The target is a STAS/SEC14 domain-containing protein from Adhaeribacter.

Target sequence: MIYFDKPFATIELEQENNLLVLTWHGFANSEEFQEARTKAVQLSRLHGIKRWVSNMKEMKAIRQADQEWSVNTWLPEFLTLNIEKWAIVVSDDMFNQMAMSSMMSKMRPRLPYPVEYFQDVNAARNWAVR

Starting nanobody, numbered sequentially along the chain: QVQLVESGGGSVQPGGSLRLSCVVSGYPISSLIVGWFRQVPGKGLEWVSGIIVRSGDTYYADSVKGRFTISQDNAKNTVYLQMNSLKPEDTAMYYCAAIPEDFDPDEEPYYWGKGTQVTVSS

In silico complex, binder last:
């Protein structure tokens, strides 16, 4: 079921699989980026979600300020969720890949669960729900 | 207008070293995120290394980690890629590219250089 559907991002919940799928569409400015990531945490808390897929395949560059916001402001809230698995579908955009590498180098040591990378959303989803 | 010019490519034997330069004009590198990318003929682009110039944070693809070092000289508006222990599989056209930290696709494109060839003898 779709709980958030904007030009820049879609959030779907599969409650039977305890799964959230956040799909990005192109470039999100700072307000859009922060709105979607905040909503995903709120929905995860409300519905007891433990499994995440971040589908970044079509996502473009992430602004440096939003990378910093992710590490310093968003991550503490995300850590309250007790996530069990986080699957990431790698973007085709090379600056997005660099941004993710930058953010994850700072975030990954603090994450107590598996994070895995995939080239397609079906593989990511299948892994996340196992 | 923003221009990126790579130099320092050439031919070396396996185990050799090269230093690539990316000189930026029209924009201070202190506000850029700069990356090095490479393309083997007939294959897609591969990200090699990146630097967030303001913070000095550096990042590397696994295939080059420990062998390549990205660095900057703000006074010369230049980013470097020091490539050590070169292997035949490092043979490629190397490009530098940049985006502002506050990138907005409605305001500006990604900026790309024309590339510099690196050839490691087999």

Every structure and binding effect described here is computed rather than measured.

What happens when Ile99, in the binder's CDR3, changes to Pro?

Prediction: The mutant is far more likely to bind than the starting design, by the model, and becomes the baseline for comparison. Ile99 packs against target Phe95, while proline reaches both Phe95 and Ala61. Its compact, rigid ring may seat the loop better, though contacts also shift elsewhere: binder Ser31 replaces Glu101 as a hydrogen-bond partner of target Gln64.

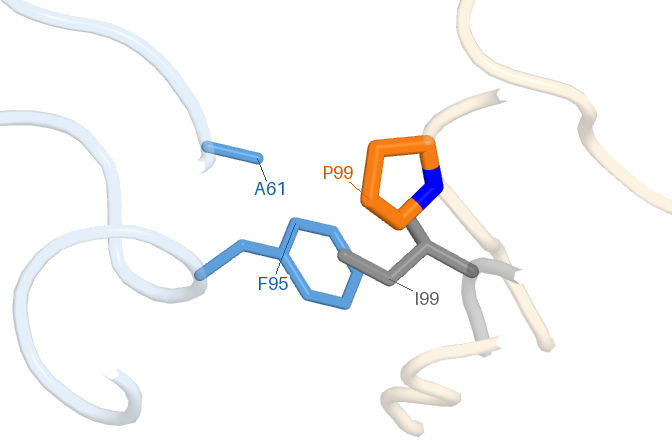
Ile99 to Pro, with the old side chain in gray, the new one in orange, and target Ala61 and Phe95 in blue. Here and below, any dashes link polar atoms that lie close in one sampled model; a bond that most other predictions lack is treated as absent in the text.

What about Arg54 to Ser in CDR2, together with Glu108 to Arg in CDR3?

Prediction: The calculation has no clear preference, so the baseline stays. Salt bridges from Arg54 to target Glu68 and from Glu108 to target Lys60 disappear, while Ser54 hydrogen-bonds to target Gln64. Either the bridges contribute little or their loss is offset.

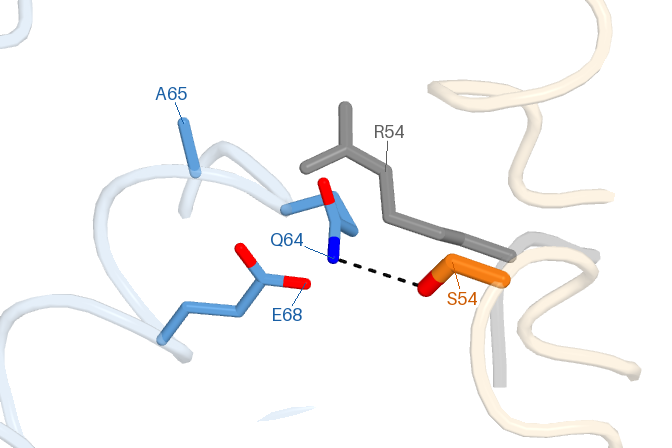
Arg54 to Ser, with target Gln64, Ala65 and Glu68.

How does the binder respond to Tyr110 to Trp in CDR3?

Prediction: It is predicted to bind far more weakly. Tyr110 rests against target Phe27, Asp93 and Phe95 and hydrogen-bonds to Asp93 and the Ala61 backbone. The mutant cannot be placed reliably, perhaps because tryptophan is bulkier and lacks the hydroxyl.

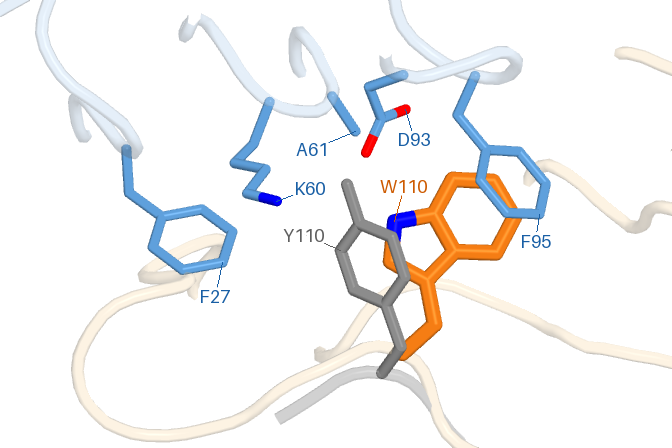
Tyr110 to Trp, overlaid on the baseline pose, with target Phe27, Ala61, Asp93 and Phe95.

What does Tyr59 to Pro do in CDR2?

Prediction: The calculation strongly disfavors it. Tyrosine lies against target Met98 and Ser101 and hydrogen-bonds to the Ser102 backbone, whereas proline keeps only the Met98 contact. Besides having less reach, proline may distort the binder's backbone here.

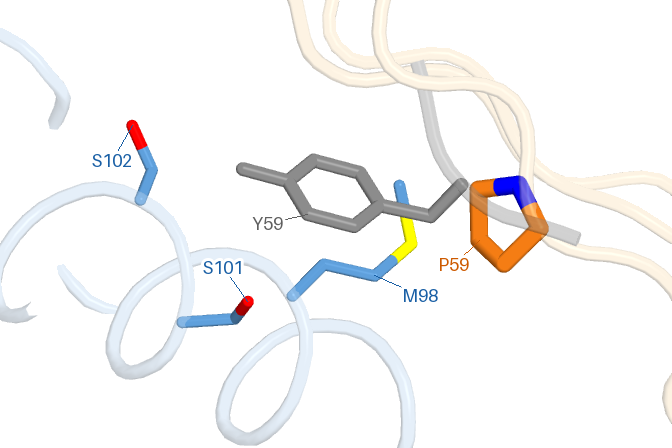
Tyr59 to Pro, with target Met98, Ser101 and Ser102.

Suppose CDR2 takes both Val53 to Tyr and Asp57 to Thr?

Prediction: Binding is less likely, by the model. Val53 only grazes target Gln64, Asp57 hydrogen-bonds to target Ser102, and neither replacement makes a lasting contact. The missing bond may matter, as may the lost packing of binder Ile33 and Trp47 against target Met98.

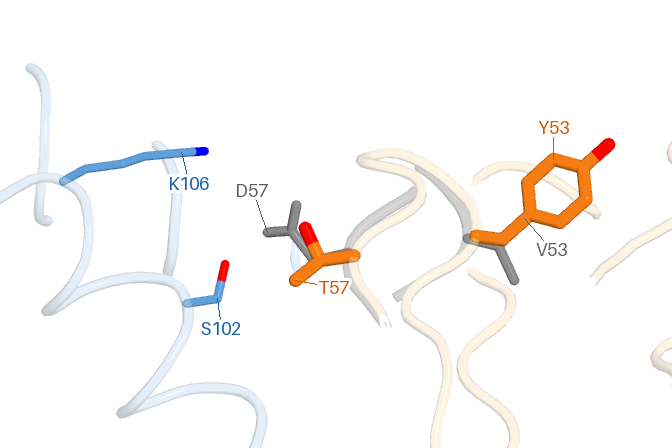
Val53 to Tyr and Asp57 to Thr, with target Ser102 and Lys106.

What is the effect of Pro99 to Leu in CDR3?

Prediction: Much weaker binding is predicted. Like the original isoleucine, leucine touches target Phe95 but misses Ala61, and binder Ser31 loses its bond to target Gln64. This suggests that proline's shape matters more than hydrophobic bulk.

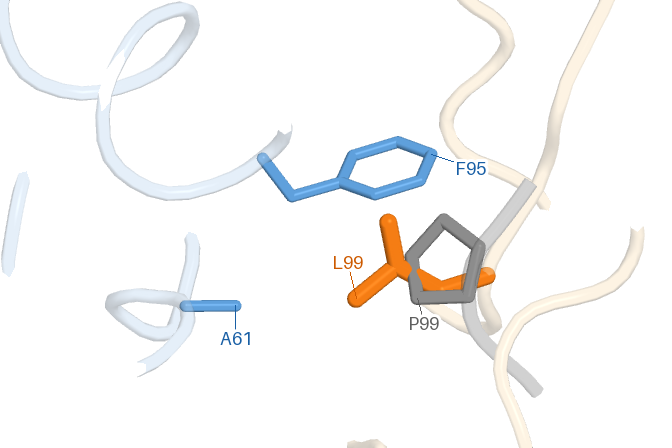
Pro99 to Leu, with the baseline overlaid on the mutant's pose, beside target Ala61 and Phe95.

How do Ile52 to Leu and Asp57 to Leu fare together in CDR2?

Prediction: The pair is disfavored by the calculation. Position 52 keeps its contact with target Met98 but loses Gln64. Leu57 touches target Ser102 but, with no polar group, cannot replace aspartate's hydrogen bond. Either substitution could be responsible.

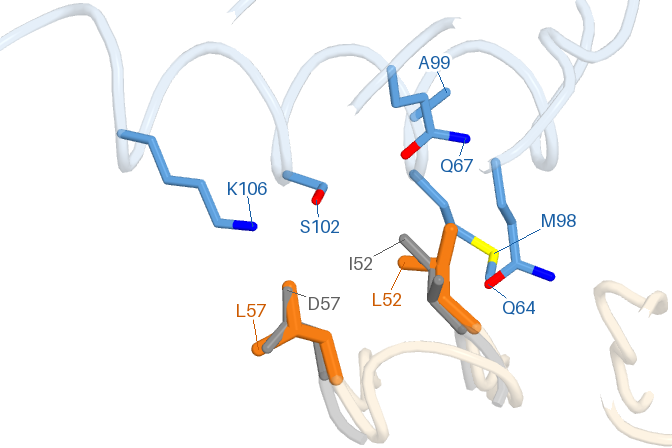
Ile52 to Leu and Asp57 to Leu, with target Gln64, Met98, Ser102 and Lys106.

And Asp57 to Ile in CDR2, with Pro99 to Ile in CDR3?

Prediction: By the model, this mutant is far less likely to bind. No dependable pose emerges. It gives up both the carboxylate that bonds to target Ser102 and the ring that meets target Ala61 and Phe95. Undoing the proline substitution probably explains at least part of the drop.

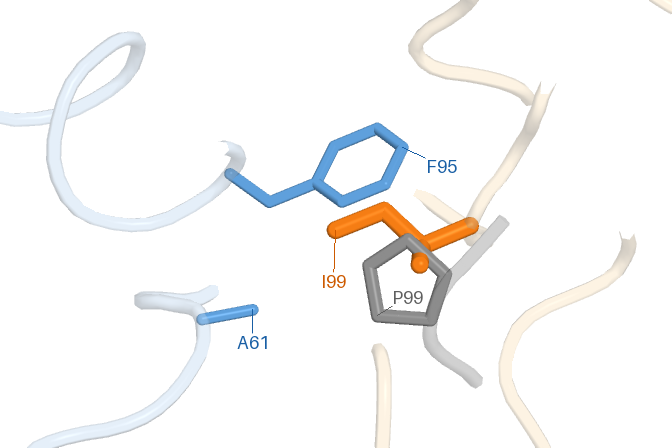
Pro99 to Ile, with target Ala61 and Phe95.

What follows from Asp57 to Glu and Tyr59 to Trp, both in CDR2?

Prediction: The mutant is predicted to bind more tightly and becomes the baseline. Glu57, one carbon longer than aspartate, keeps the hydrogen bond to target Ser102 and adds a salt bridge to Lys106. Trp59 covers target Met98 and Ser101 as tyrosine does, adds packing against Ser102, and hydrogen-bonds to Ser101 instead of the Ser102 backbone. Both the longer acid and the broader ring may help.

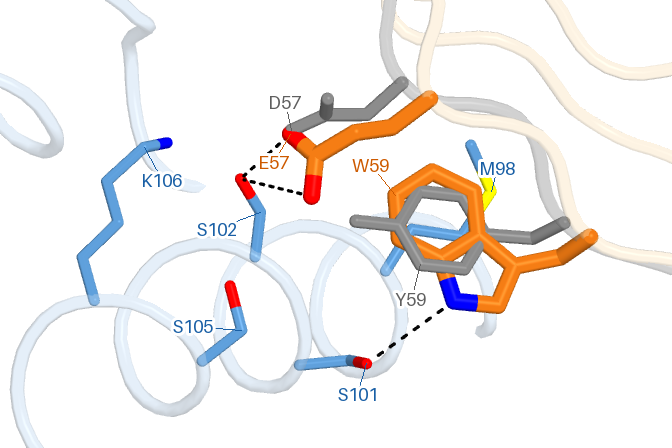
Asp57 to Glu and Tyr59 to Trp, with target Met98, Ser101, Ser102 and Lys106.

What if CDR2 then takes Gly50 to Asn and Glu57 to Gln?

Prediction: The calculation heavily disfavors this mutant and finds no convincing placement for it. Gly50 lies just within reach of target Met98, where a side chain might crowd the interface. Neutral glutamine also cannot keep Glu57's salt bridge to target Lys106.

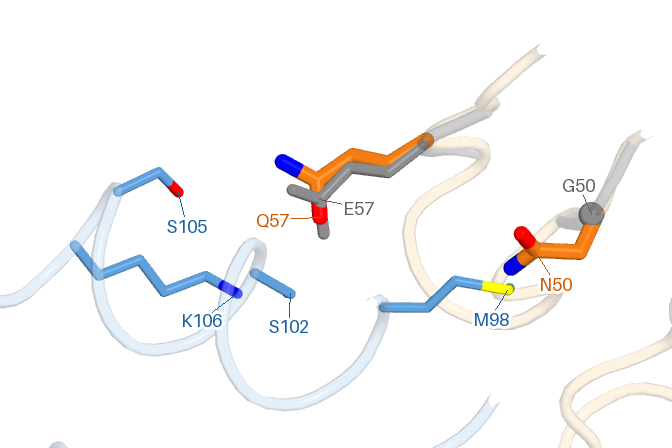
Gly50 to Asn and Glu57 to Gln, overlaid on the baseline pose, with target Met98, Ser102 and Lys106.

How does Leu32 to Asp in CDR1 affect the binder?

Prediction: It is predicted to bind more weakly. Leucine only brushes target Gln64, and aspartate makes no stable contact. The binder's neighboring Ser31 and Ile33 both let go of Gln64, so the new charge may unsettle the loop.

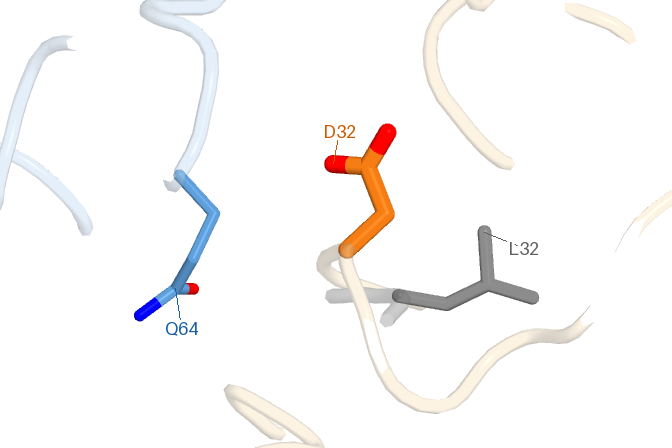
Leu32 to Asp, with target Gln64.

What comes of pairing Ile33 to Ala in CDR1 with Ile52 to Leu in CDR2?

Prediction: Binding is about equally likely, by the model, and the baseline is kept. Ala33 retains target Phe95 but loses Gln64 and Met98. Leu52 packs against those two residues, which Ile52 only skims in this baseline, so one substitution may compensate for the other.

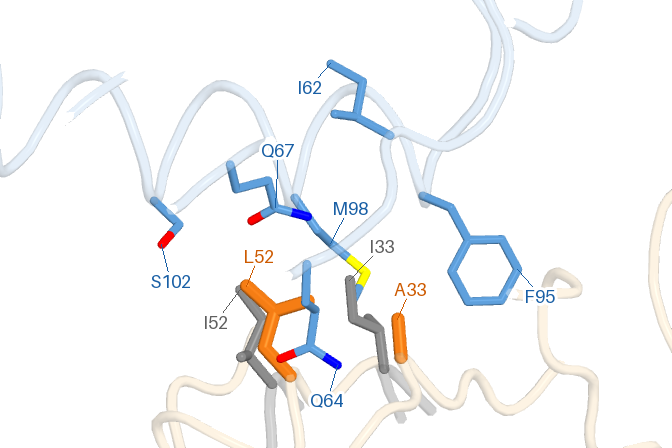
Ile33 to Ala and Ile52 to Leu, with target Gln64, Phe95 and Met98.

What about Gly35 to Arg in CDR1?

Prediction: Far weaker binding is predicted. Gly35 makes glancing contact with target Phe95, and the mutant has no reliable pose. A long, charged side chain probably cannot fit beside this hydrophobic patch.

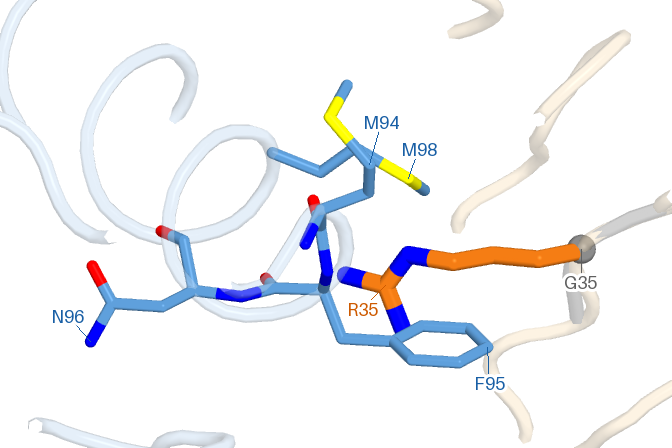
Gly35 to Arg, overlaid on the baseline pose, with target Met94, Phe95, Asn96 and Met98.

How do Ile33 to Met in CDR1 and Asp106 to Asn in CDR3 act together?

Prediction: The calculation favors the pair, and both join the baseline. Met33 holds on to target Phe95 but drops isoleucine's contacts with Gln64 and Met98, while binder Ile52 settles against Met98. Binder position 106 has no persistent target contact before or after. These contacts do not readily explain the gain.

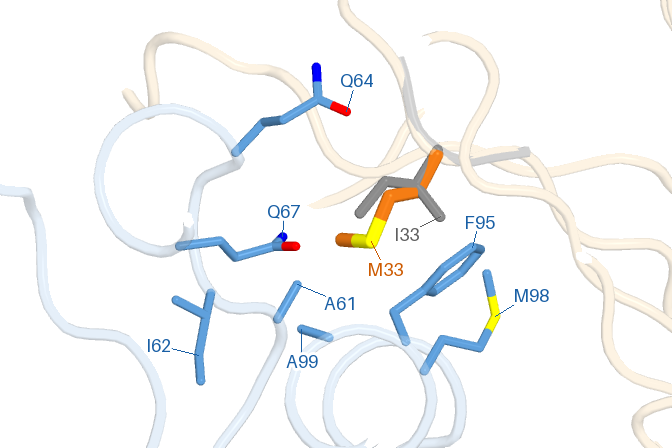
Ile33 to Met, with target Gln64, Phe95 and Met98.

Suppose Val34 to Ile in CDR1 is combined with Tyr110 to Ser in CDR3?

Prediction: The mutant is less likely to bind, by the model. Position 34 stays at the fringe of target Phe95 and Met98. Ser110 loses tyrosine's hydrogen bonds to target Ala61 and Asp93 and scarcely reaches Phe95, making its short side chain the likelier cause. Salt bridges to target Arg63 and Lys106 also disappear.

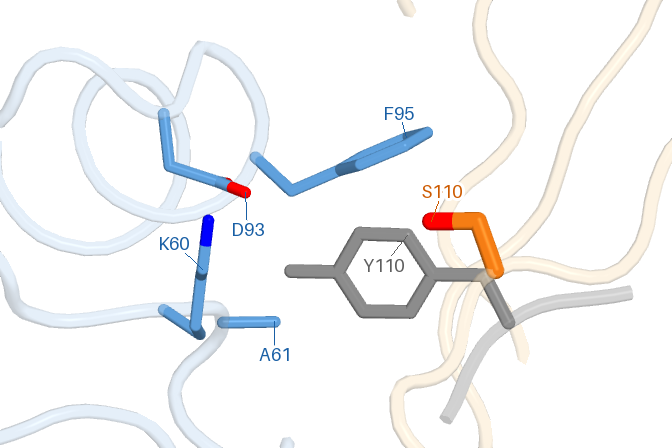
Tyr110 to Ser, with target Lys60, Ala61, Asp93 and Phe95.

What do Glu57 to Leu and Trp59 to Tyr do in CDR2?

Prediction: They are disfavored by the calculation. Leu57 still touches target Ser102 but forms neither the hydrogen bond to it nor the salt bridge to Lys106. Tyr59 stays against target Met98 and Ser101 but loses the Ser101 hydrogen bond and the Ser102 packing. This stretch of helix appears to prefer polar bonds alongside packing.

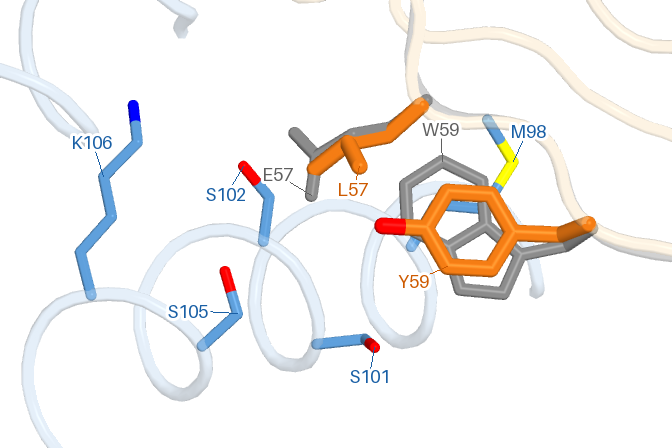
Glu57 to Leu and Trp59 to Tyr, with target Met98, Ser101, Ser102 and Lys106.

What happens with Tyr110 to His in CDR3?

Prediction: This mutant is predicted to bind more weakly. Histidine preserves the hydrogen bond to target Asp93 and the packing against Phe95 but loses Ala61, and binder Asp102 loses its salt bridge to target Arg63. The smaller ring seems unable to span all of tyrosine's partners.

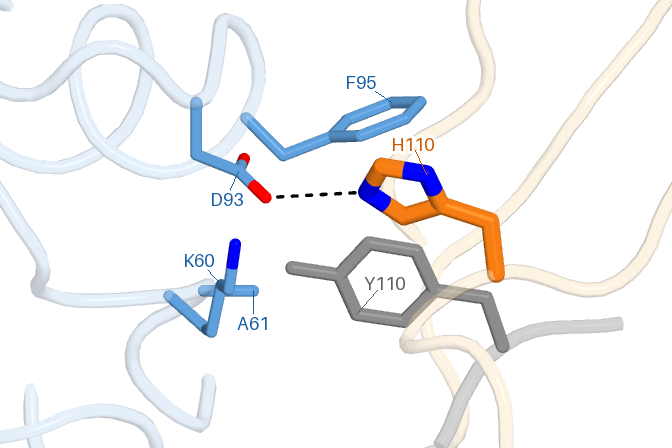
Tyr110 to His, with target Lys60, Ala61, Asp93 and Phe95.

Which design does the calculation favor overall?

It carries Ile33 to Met, Asp57 to Glu, Tyr59 to Trp, Ile99 to Pro and Asp106 to Asn. By the model, it is far more likely to bind than the starting nanobody, and its interface is predicted with confidence.

Final sequence: QVQLVESGGGSVQPGGSLRLSCVVSGYPISSLMVGWFRQVPGKGLEWVSGIIVRSGETWYADSVKGRFTISQDNAKNTVYLQMNSLKPEDTAMYYCAAPPEDFDPNEEPYYWGKGTQVTVSS

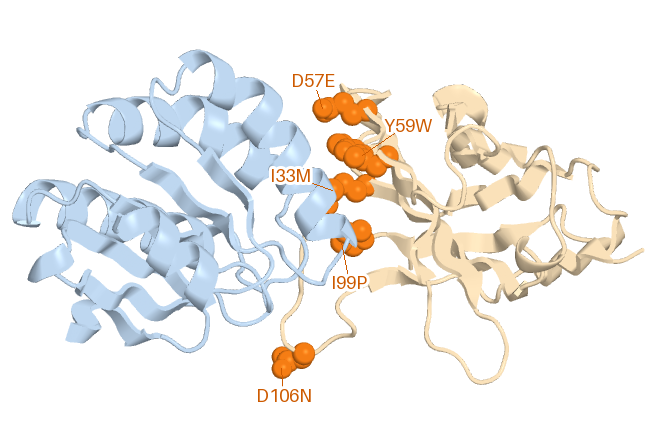
The final complex, with the target in pale blue, the binder in pale orange, and side chains that differ from the start as orange spheres.

What does this target want from a binder?

The predictions favor close hydrophobic packing around target Phe95, supplied by binder Met33, Phe37, Ala97, Pro99 and Tyr110, with binder Trp47 and Ile52 covering target Met94 and Met98. The clearest preferences are proline at 99 and tyrosine at 110, each touching both Ala61 and Phe95 of the target, with tyrosine also hydrogen-bonding to Ala61 and Asp93. Nearby, binder Ser31, Glu101, Asp102 and Phe103 engage the target's Arg63 and Gln64 patch. Facing target Ser101, Ser102 and Lys106, the calculation favors a long acid at binder position 57 and a broad, hydrogen-bonding aromatic at 59. That evidence applies to the pair, as it does for Met33 with Asn106.

In the binder, the predictions argue against proline at 59, aspartate at 32, branched aliphatic residues at 99, tryptophan or smaller residues at 110, and arginine in place of Gly35. Losing the acid at 57 or enlarging Gly50 also looks unfavorable, though each is seen only alongside another substitution.